How does a small antibody domain grip a surface where greasy side chains lie among charges and exposed backbone? The greasy groups need covering, while any polar group that loses its water needs a new partner. Here a nanobody faces that problem on a UBP-type domain-containing protein.

Target: MKSCSHLETITEPKPNTKGCEECLKMGDSWVHLRLCEECGHVGCCDDSKNKHATKHFHHTKHPIMRSLEPGETWGWCYVDEVMLDFS

Starting nanobody: QVQLVESGGALVQPGGSLRLSCAASGFTLSLIASRWYRQAPGKEREWVAGIALRTGRTSYEDSVEGRFTISRDDARNTVYLQMNSLKPEDTAVYYCTKLGVNYDYNTIRYYWGQGTQVTVSS

All structures and outcomes here come from computation, with no affinity measured. Numbering is sequential along each chain, without an antibody scheme.

At the start, the nanobody's CDR3 loop pairs its backbone with target Asp85 and Ser87, while CDR1 meets target Glu8, Ile10 and Glu12. Each variant makes substitutions in the parent, the best nanobody so far.

Q: What are leucine in place of Ala33, tryptophan in place of Arg35 and threonine in place of Ile108 likely to do to binding?

A: Likely diminish it greatly, as no reliable complex is predicted. In the parent, Ala33 grazes target Ile10, Arg35 hydrogen-bonds to target Glu12's backbone, and Ile108 rests on target Ile10 and Phe86. The blame cannot be divided.

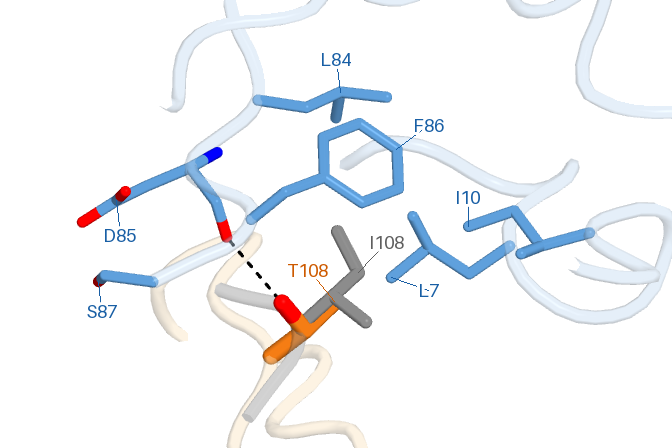
Threonine (new, orange) in place of Ile108 (old, gray), with target Ile10 and Phe86 (blue). Only one of the repeated predictions is pictured each time, with dashes for its possible hydrogen bonds; only those that persist from model to model count as bonds in the text.

Q: Could you tell me whether asparagine in place of Ile108, alone, tends to improve or spoil binding?

A: It is predicted to spoil it badly, leaving no credible pose. A polar amide presumably suits target Ile10 and Phe86 poorly, since both offer only hydrocarbon.

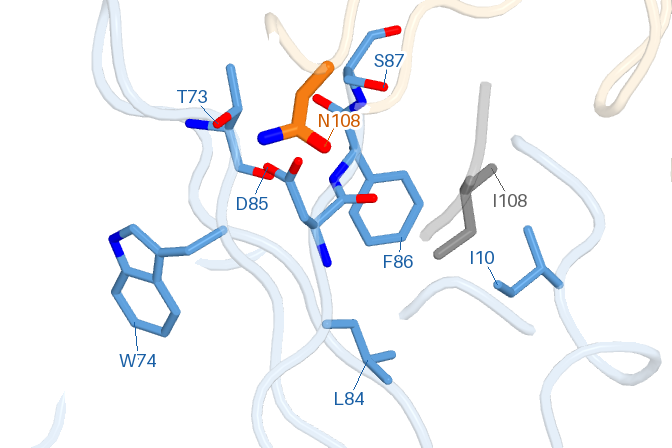
Asparagine in place of Ile108, laid onto the parent's pose, with target Ile10 and Phe86.

Q: How would you characterise the outcome of leucine in place of Arg109?

A: Essentially unchanged predicted binding. Either side chain at this CDR3 position merely brushes target Ser87, and the parent stays.

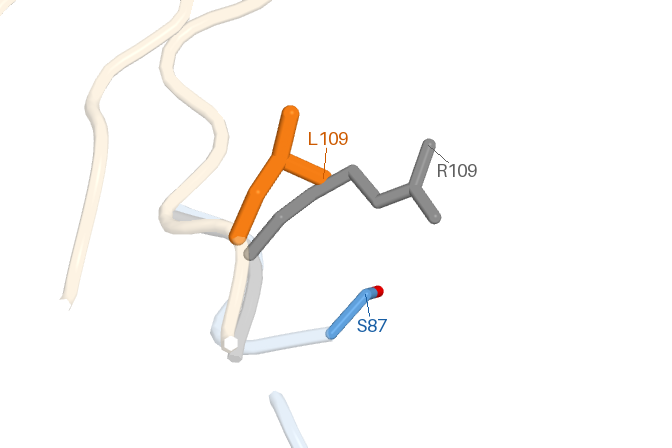
Leucine in place of Arg109, with target Ser87.

Q: What's serine in place of Arg109 likely to do?

A: Likely nothing, by prediction. The faint touch on target Ser87 fades, suggesting that arginine's length and charge contribute little. Arg109 is retained.

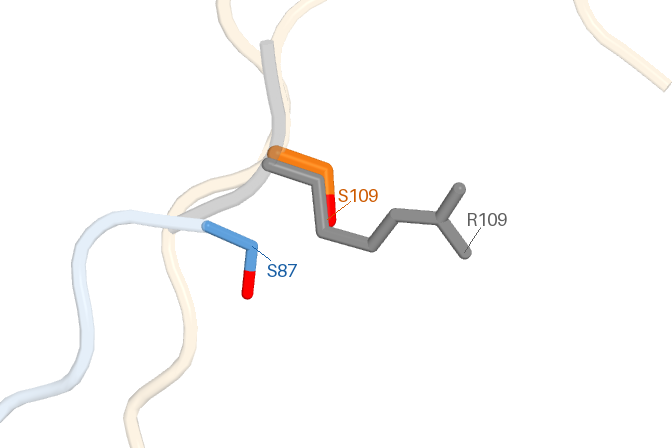
Serine in place of Arg109, with target Ser87.

Q: Does valine in place of Ile32 tend to improve or spoil binding?

A: It improves predicted binding, and this variant becomes the parent. The shorter CDR1 side chain leaves target Glu8 but stays against target Ile10, its natural hydrophobic partner. Elsewhere, binder Asp62 gains a salt bridge with target Lys14, perhaps because the nanobody settles differently.

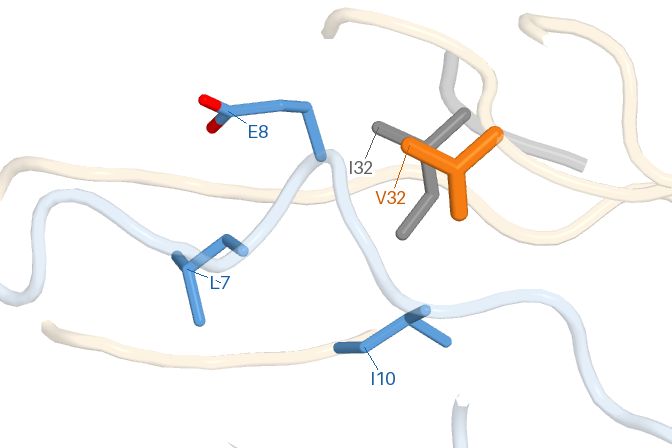
Valine in place of Ile32, with target Glu8 and Ile10.

Q: What outcome follows from asparagine in place of Arg35, tyrosine in place of Asn102 and tryptophan in place of Ile108?

A: Severely impaired predicted binding, with no dependable pose. The parent's Arg35 forms a salt bridge with target Glu12, whereas Asn102 only skims target Leu7. Lost charge or crowding of target Ile10 and Phe86 by tryptophan could be responsible.

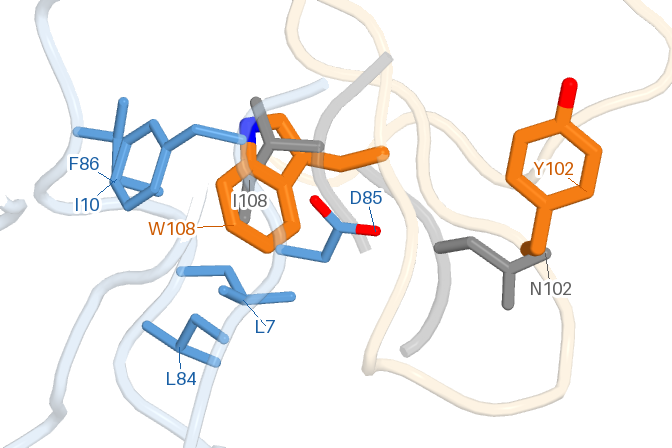
Tryptophan in place of Ile108 and tyrosine in place of Asn102, with target Leu7, Ile10 and Phe86.

Q: What are serine in place of Leu29, valine in place of Ala33 and valine in place of Ile108 likely to do?

A: Likely diminish binding, the prediction says. Position 29 stays clear of the target, and Val33 reaches target Glu12 as well as Thr11. Val108 keeps its backbone bonds and target Phe86, but both it and binder Val32 lose target Ile10. Uncovering that side chain is a plausible cost.

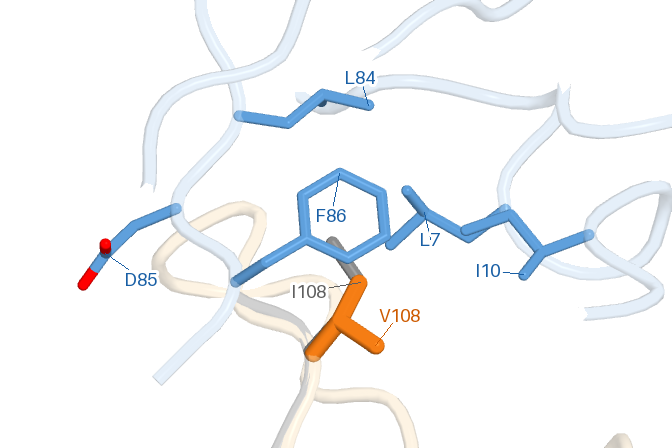
Valine in place of Ile108, with target Ile10 and Phe86.

Q: Do serine in place of Leu29, isoleucine in place of Val101 and aspartate in place of Tyr105 tend to improve or spoil binding?

A: They are predicted to improve it, and all three are carried forward. In CDR3, the longer Ile101 keeps target Leu7 and adds Glu8. Ser29 makes no lasting contact, and Asp105, like the tyrosine, hardly meets target Met1. The added packing may explain the gain, though it is not tested alone.

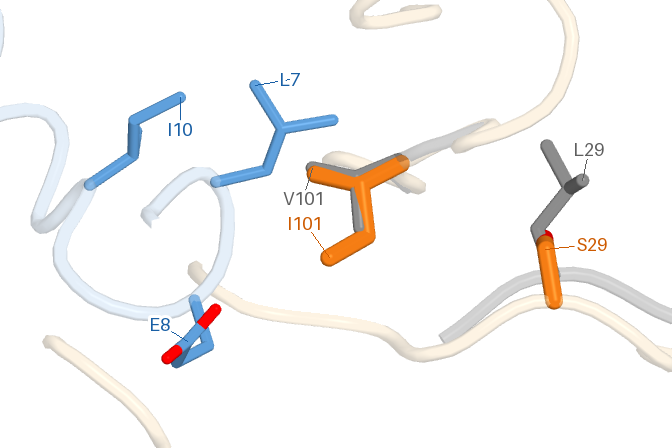
Isoleucine in place of Val101 and serine in place of Leu29, with target Leu7 and Glu8.

Q: How would you characterise proline in place of Ala33, valine in place of Ile101 and tyrosine in place of Asp105?

A: Greatly impaired predicted binding, without a convincing complex. Two substitutions restore residues that earlier parents tolerate, so suspicion, short of proof, falls on proline. Ala33 lies beside target Thr11 and Glu12, and a rigid ring with no backbone NH could distort CDR1 there.

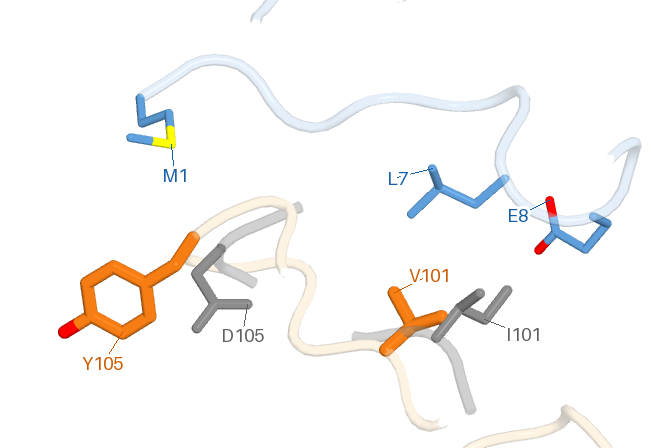
Valine in place of Ile101 and tyrosine in place of Asp105, with target Met1, Leu7 and Glu8.

Q: What's lysine in place of Arg35 likely to do?

A: Likely enhance modelled binding, so Lys35 joins the parent. It preserves the packing and salt bridge with target Glu12. Yet it gives up the hydrogen bond to that residue's backbone and sits near the positive target Arg66, while binder Tyr110 stops leaning on Glu12. These contacts do not explain the gain.

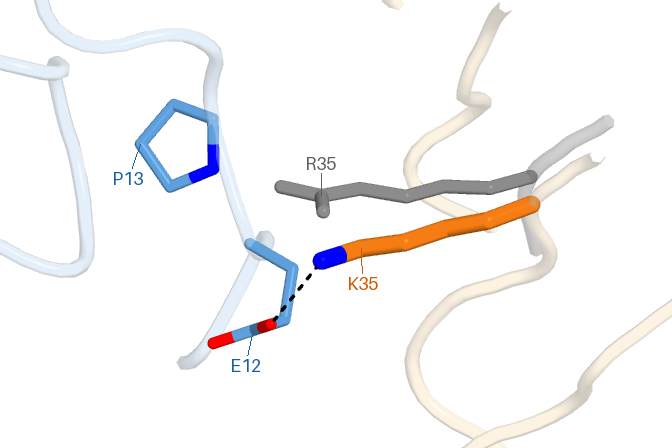
Lysine in place of Arg35, with target Glu12 and Pro13.

Q: Could you say whether valine in place of Ala52 tends to improve or spoil binding?

A: It spoils predicted binding severely. This CDR2 position still meets target Thr11, and binder Tyr110 regains its packing on target Glu12. However, binder Ala33 loses Glu12, and binder Arg57 and Tyr60 lose hydrogen bonds to target Cys39 and Lys14, respectively. The branched side chain may wedge the surfaces apart.

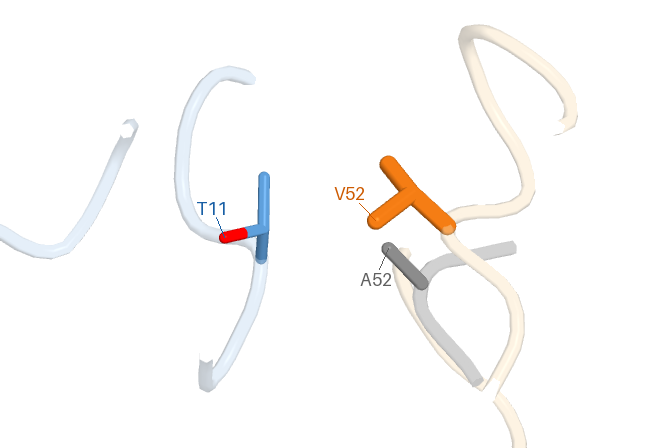
Valine in place of Ala52, with target Thr11.

Q: What is the outcome of serine in place of Lys35, serine in place of Arg54 and glutamine in place of Arg109?

A: Impaired predicted binding. Ser35 trades the salt bridge with target Glu12 for a hydrogen bond, and Ser54 loses arginine's bond to target Glu8's backbone. Binder Tyr110 lets go of target Glu12 and Phe86, although Ile108 gains target Leu84. Gln109 remains peripheral, so shortening the residues facing the glutamates seems the likelier cause.

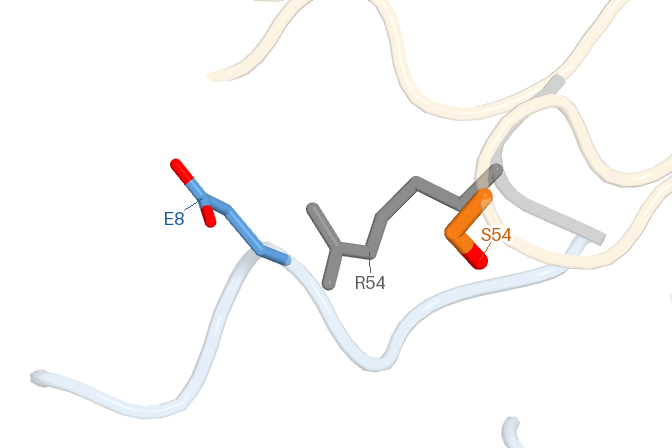
Serine in place of Arg54, with target Glu8.

Q: What are tyrosine in place of Ser30, isoleucine in place of Arg57 and aspartate in place of Asn106 likely to do?

A: Likely diminish computed binding sharply. The parent's Asn106 hydrogen-bonds to the target backbone at Lys2, Cys4 and Asp85, whereas Asp106 makes only glancing contacts. Ile57 loses the bond to target Cys39, and Tyr30 finds no partner. Binder Tyr103 also loses its hydrogen bonds, suggesting a wider disturbance of CDR3.

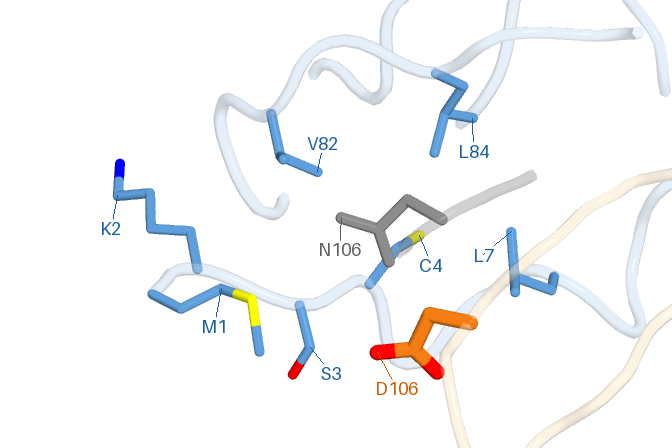
Aspartate in place of Asn106, with target Lys2, Ser3, Cys4 and Leu84.

Q: Does asparagine in place of Ala52 tend to improve or spoil binding?

A: It is predicted to spoil it badly. Contact with target Thr11 persists, but binder Val32 loses target Ile10 and binder Arg57 loses target Cys39. Polar asparagine fares like greasy valine, which points to size as the problem.

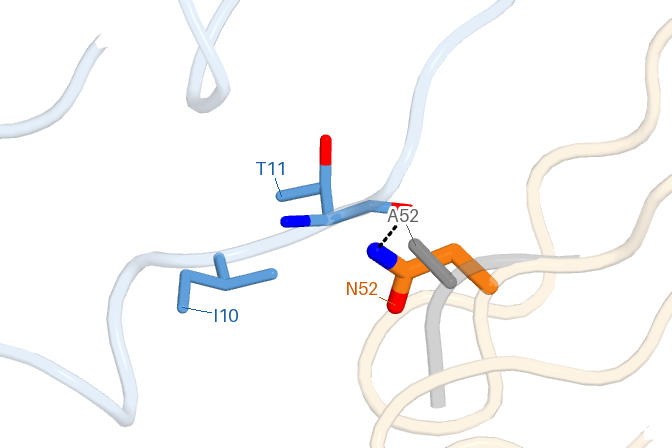
Asparagine in place of Ala52, with target Ile10 and Thr11.

Q: How would you characterise aspartate in place of Ser30, phenylalanine in place of Leu99 and alanine in place of Arg109?

A: Greatly impaired predicted binding. Positions 30 and 109 lose only marginal contacts. Phe99 still lies against target Glu12, but hydrogen bonds vanish between binder Tyr110 and Glu12, and between binder Tyr103 and target Ser3. The ring may crowd its neighbours, or target Glu8 may repel Asp30.

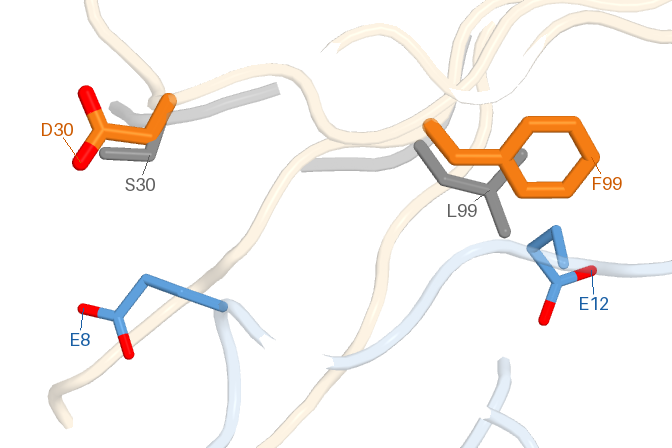
Phenylalanine in place of Leu99 and aspartate in place of Ser30, with target Glu8 and Glu12.

Q: What's aspartate in place of Asn106 likely to do by itself?

A: Likely diminish predicted binding. Asp106 keeps the bond to target Cys4 but loses target Lys2, Leu84 and Asp85. Elsewhere some packing is exchanged, and binder Arg57 and Tyr103 lose bonds to target Cys39 and Ser3. Asparagine's amide can donate hydrogen bonds to backbone carbonyls, while the similarly shaped carboxylate cannot, which probably matters here.

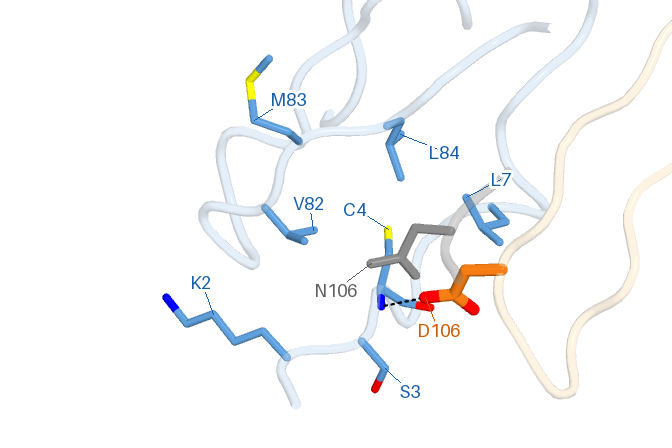
Aspartate in place of Asn106, with target Lys2, Ser3, Cys4 and Leu7.

Q: Do leucine in place of Ala52, isoleucine in place of Tyr103 and leucine in place of Asn106 tend to improve or spoil binding?

A: They spoil predicted binding so much that no trustworthy pose emerges. Together they add bulk beside target Thr11 and remove the polar groups that bond to target Glu8, Lys2 and Cys4. Any of these could contribute.

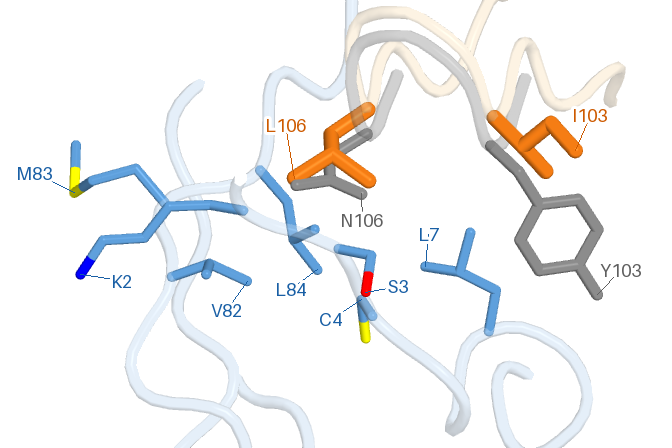
Leucine in place of Asn106 and isoleucine in place of Tyr103, with target Lys2, Cys4 and Leu7.

Q: How would you characterise tryptophan in place of Tyr103?

A: About unchanged predicted binding, so the parent stands. Tryptophan still covers target Leu7 and Glu8 but drops the hydrogen bonds to Ser3 and Glu8. Aromatic packing may matter more here, or the larger ring may offset the loss.

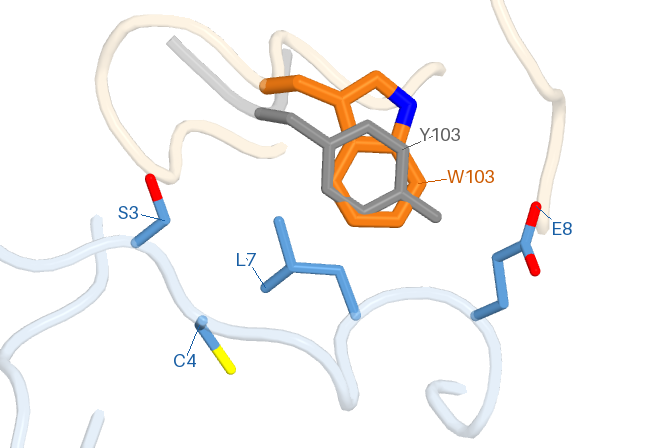
Tryptophan in place of Tyr103, with target Ser3, Leu7 and Glu8.

The best design overall carries serine in place of Leu29, valine in place of Ile32, lysine in place of Arg35, isoleucine in place of Val101 and aspartate in place of Tyr105. Its interface is confidently modelled, and its predicted binding is far better than the start's.

Final nanobody: QVQLVESGGALVQPGGSLRLSCAASGFTSSLVASKWYRQAPGKEREWVAGIALRTGRTSYEDSVEGRFTISRDDARNTVYLQMNSLKPEDTAVYYCTKLGINYDDNTIRYYWGQGTQVTVSS

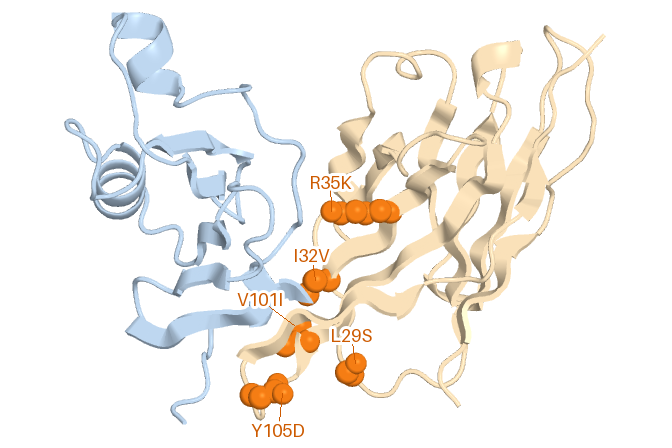
The final complex, with the target pale blue, the binder pale orange and side chains that differ from the start as orange spheres.

For this target, the predictions favor a CDR3 that combines backbone pairing with well-fitted side chains. That means isoleucine at binder position 108 against target Ile10 and Phe86, and a neutral amide at 106 for the backbone of target Lys2 and Cys4. An aromatic ring at binder position 103 covers target Leu7 and Glu8, probably helped by isoleucine at 101. Binder Tyr110 bonds to target Glu12 and Arg66, though it is never varied.

In the other loops, they favor valine at binder position 32 beside target Ile10, lysine at 35 opposite target Glu12, and a small alanine at 52 against target Thr11. Binder position 109 appears tolerant. They argue against extra bulk at 52, a carboxylate at 106 and a polar side chain at 108, and, less certainly, against proline at 33 or losing the positive charge at 35.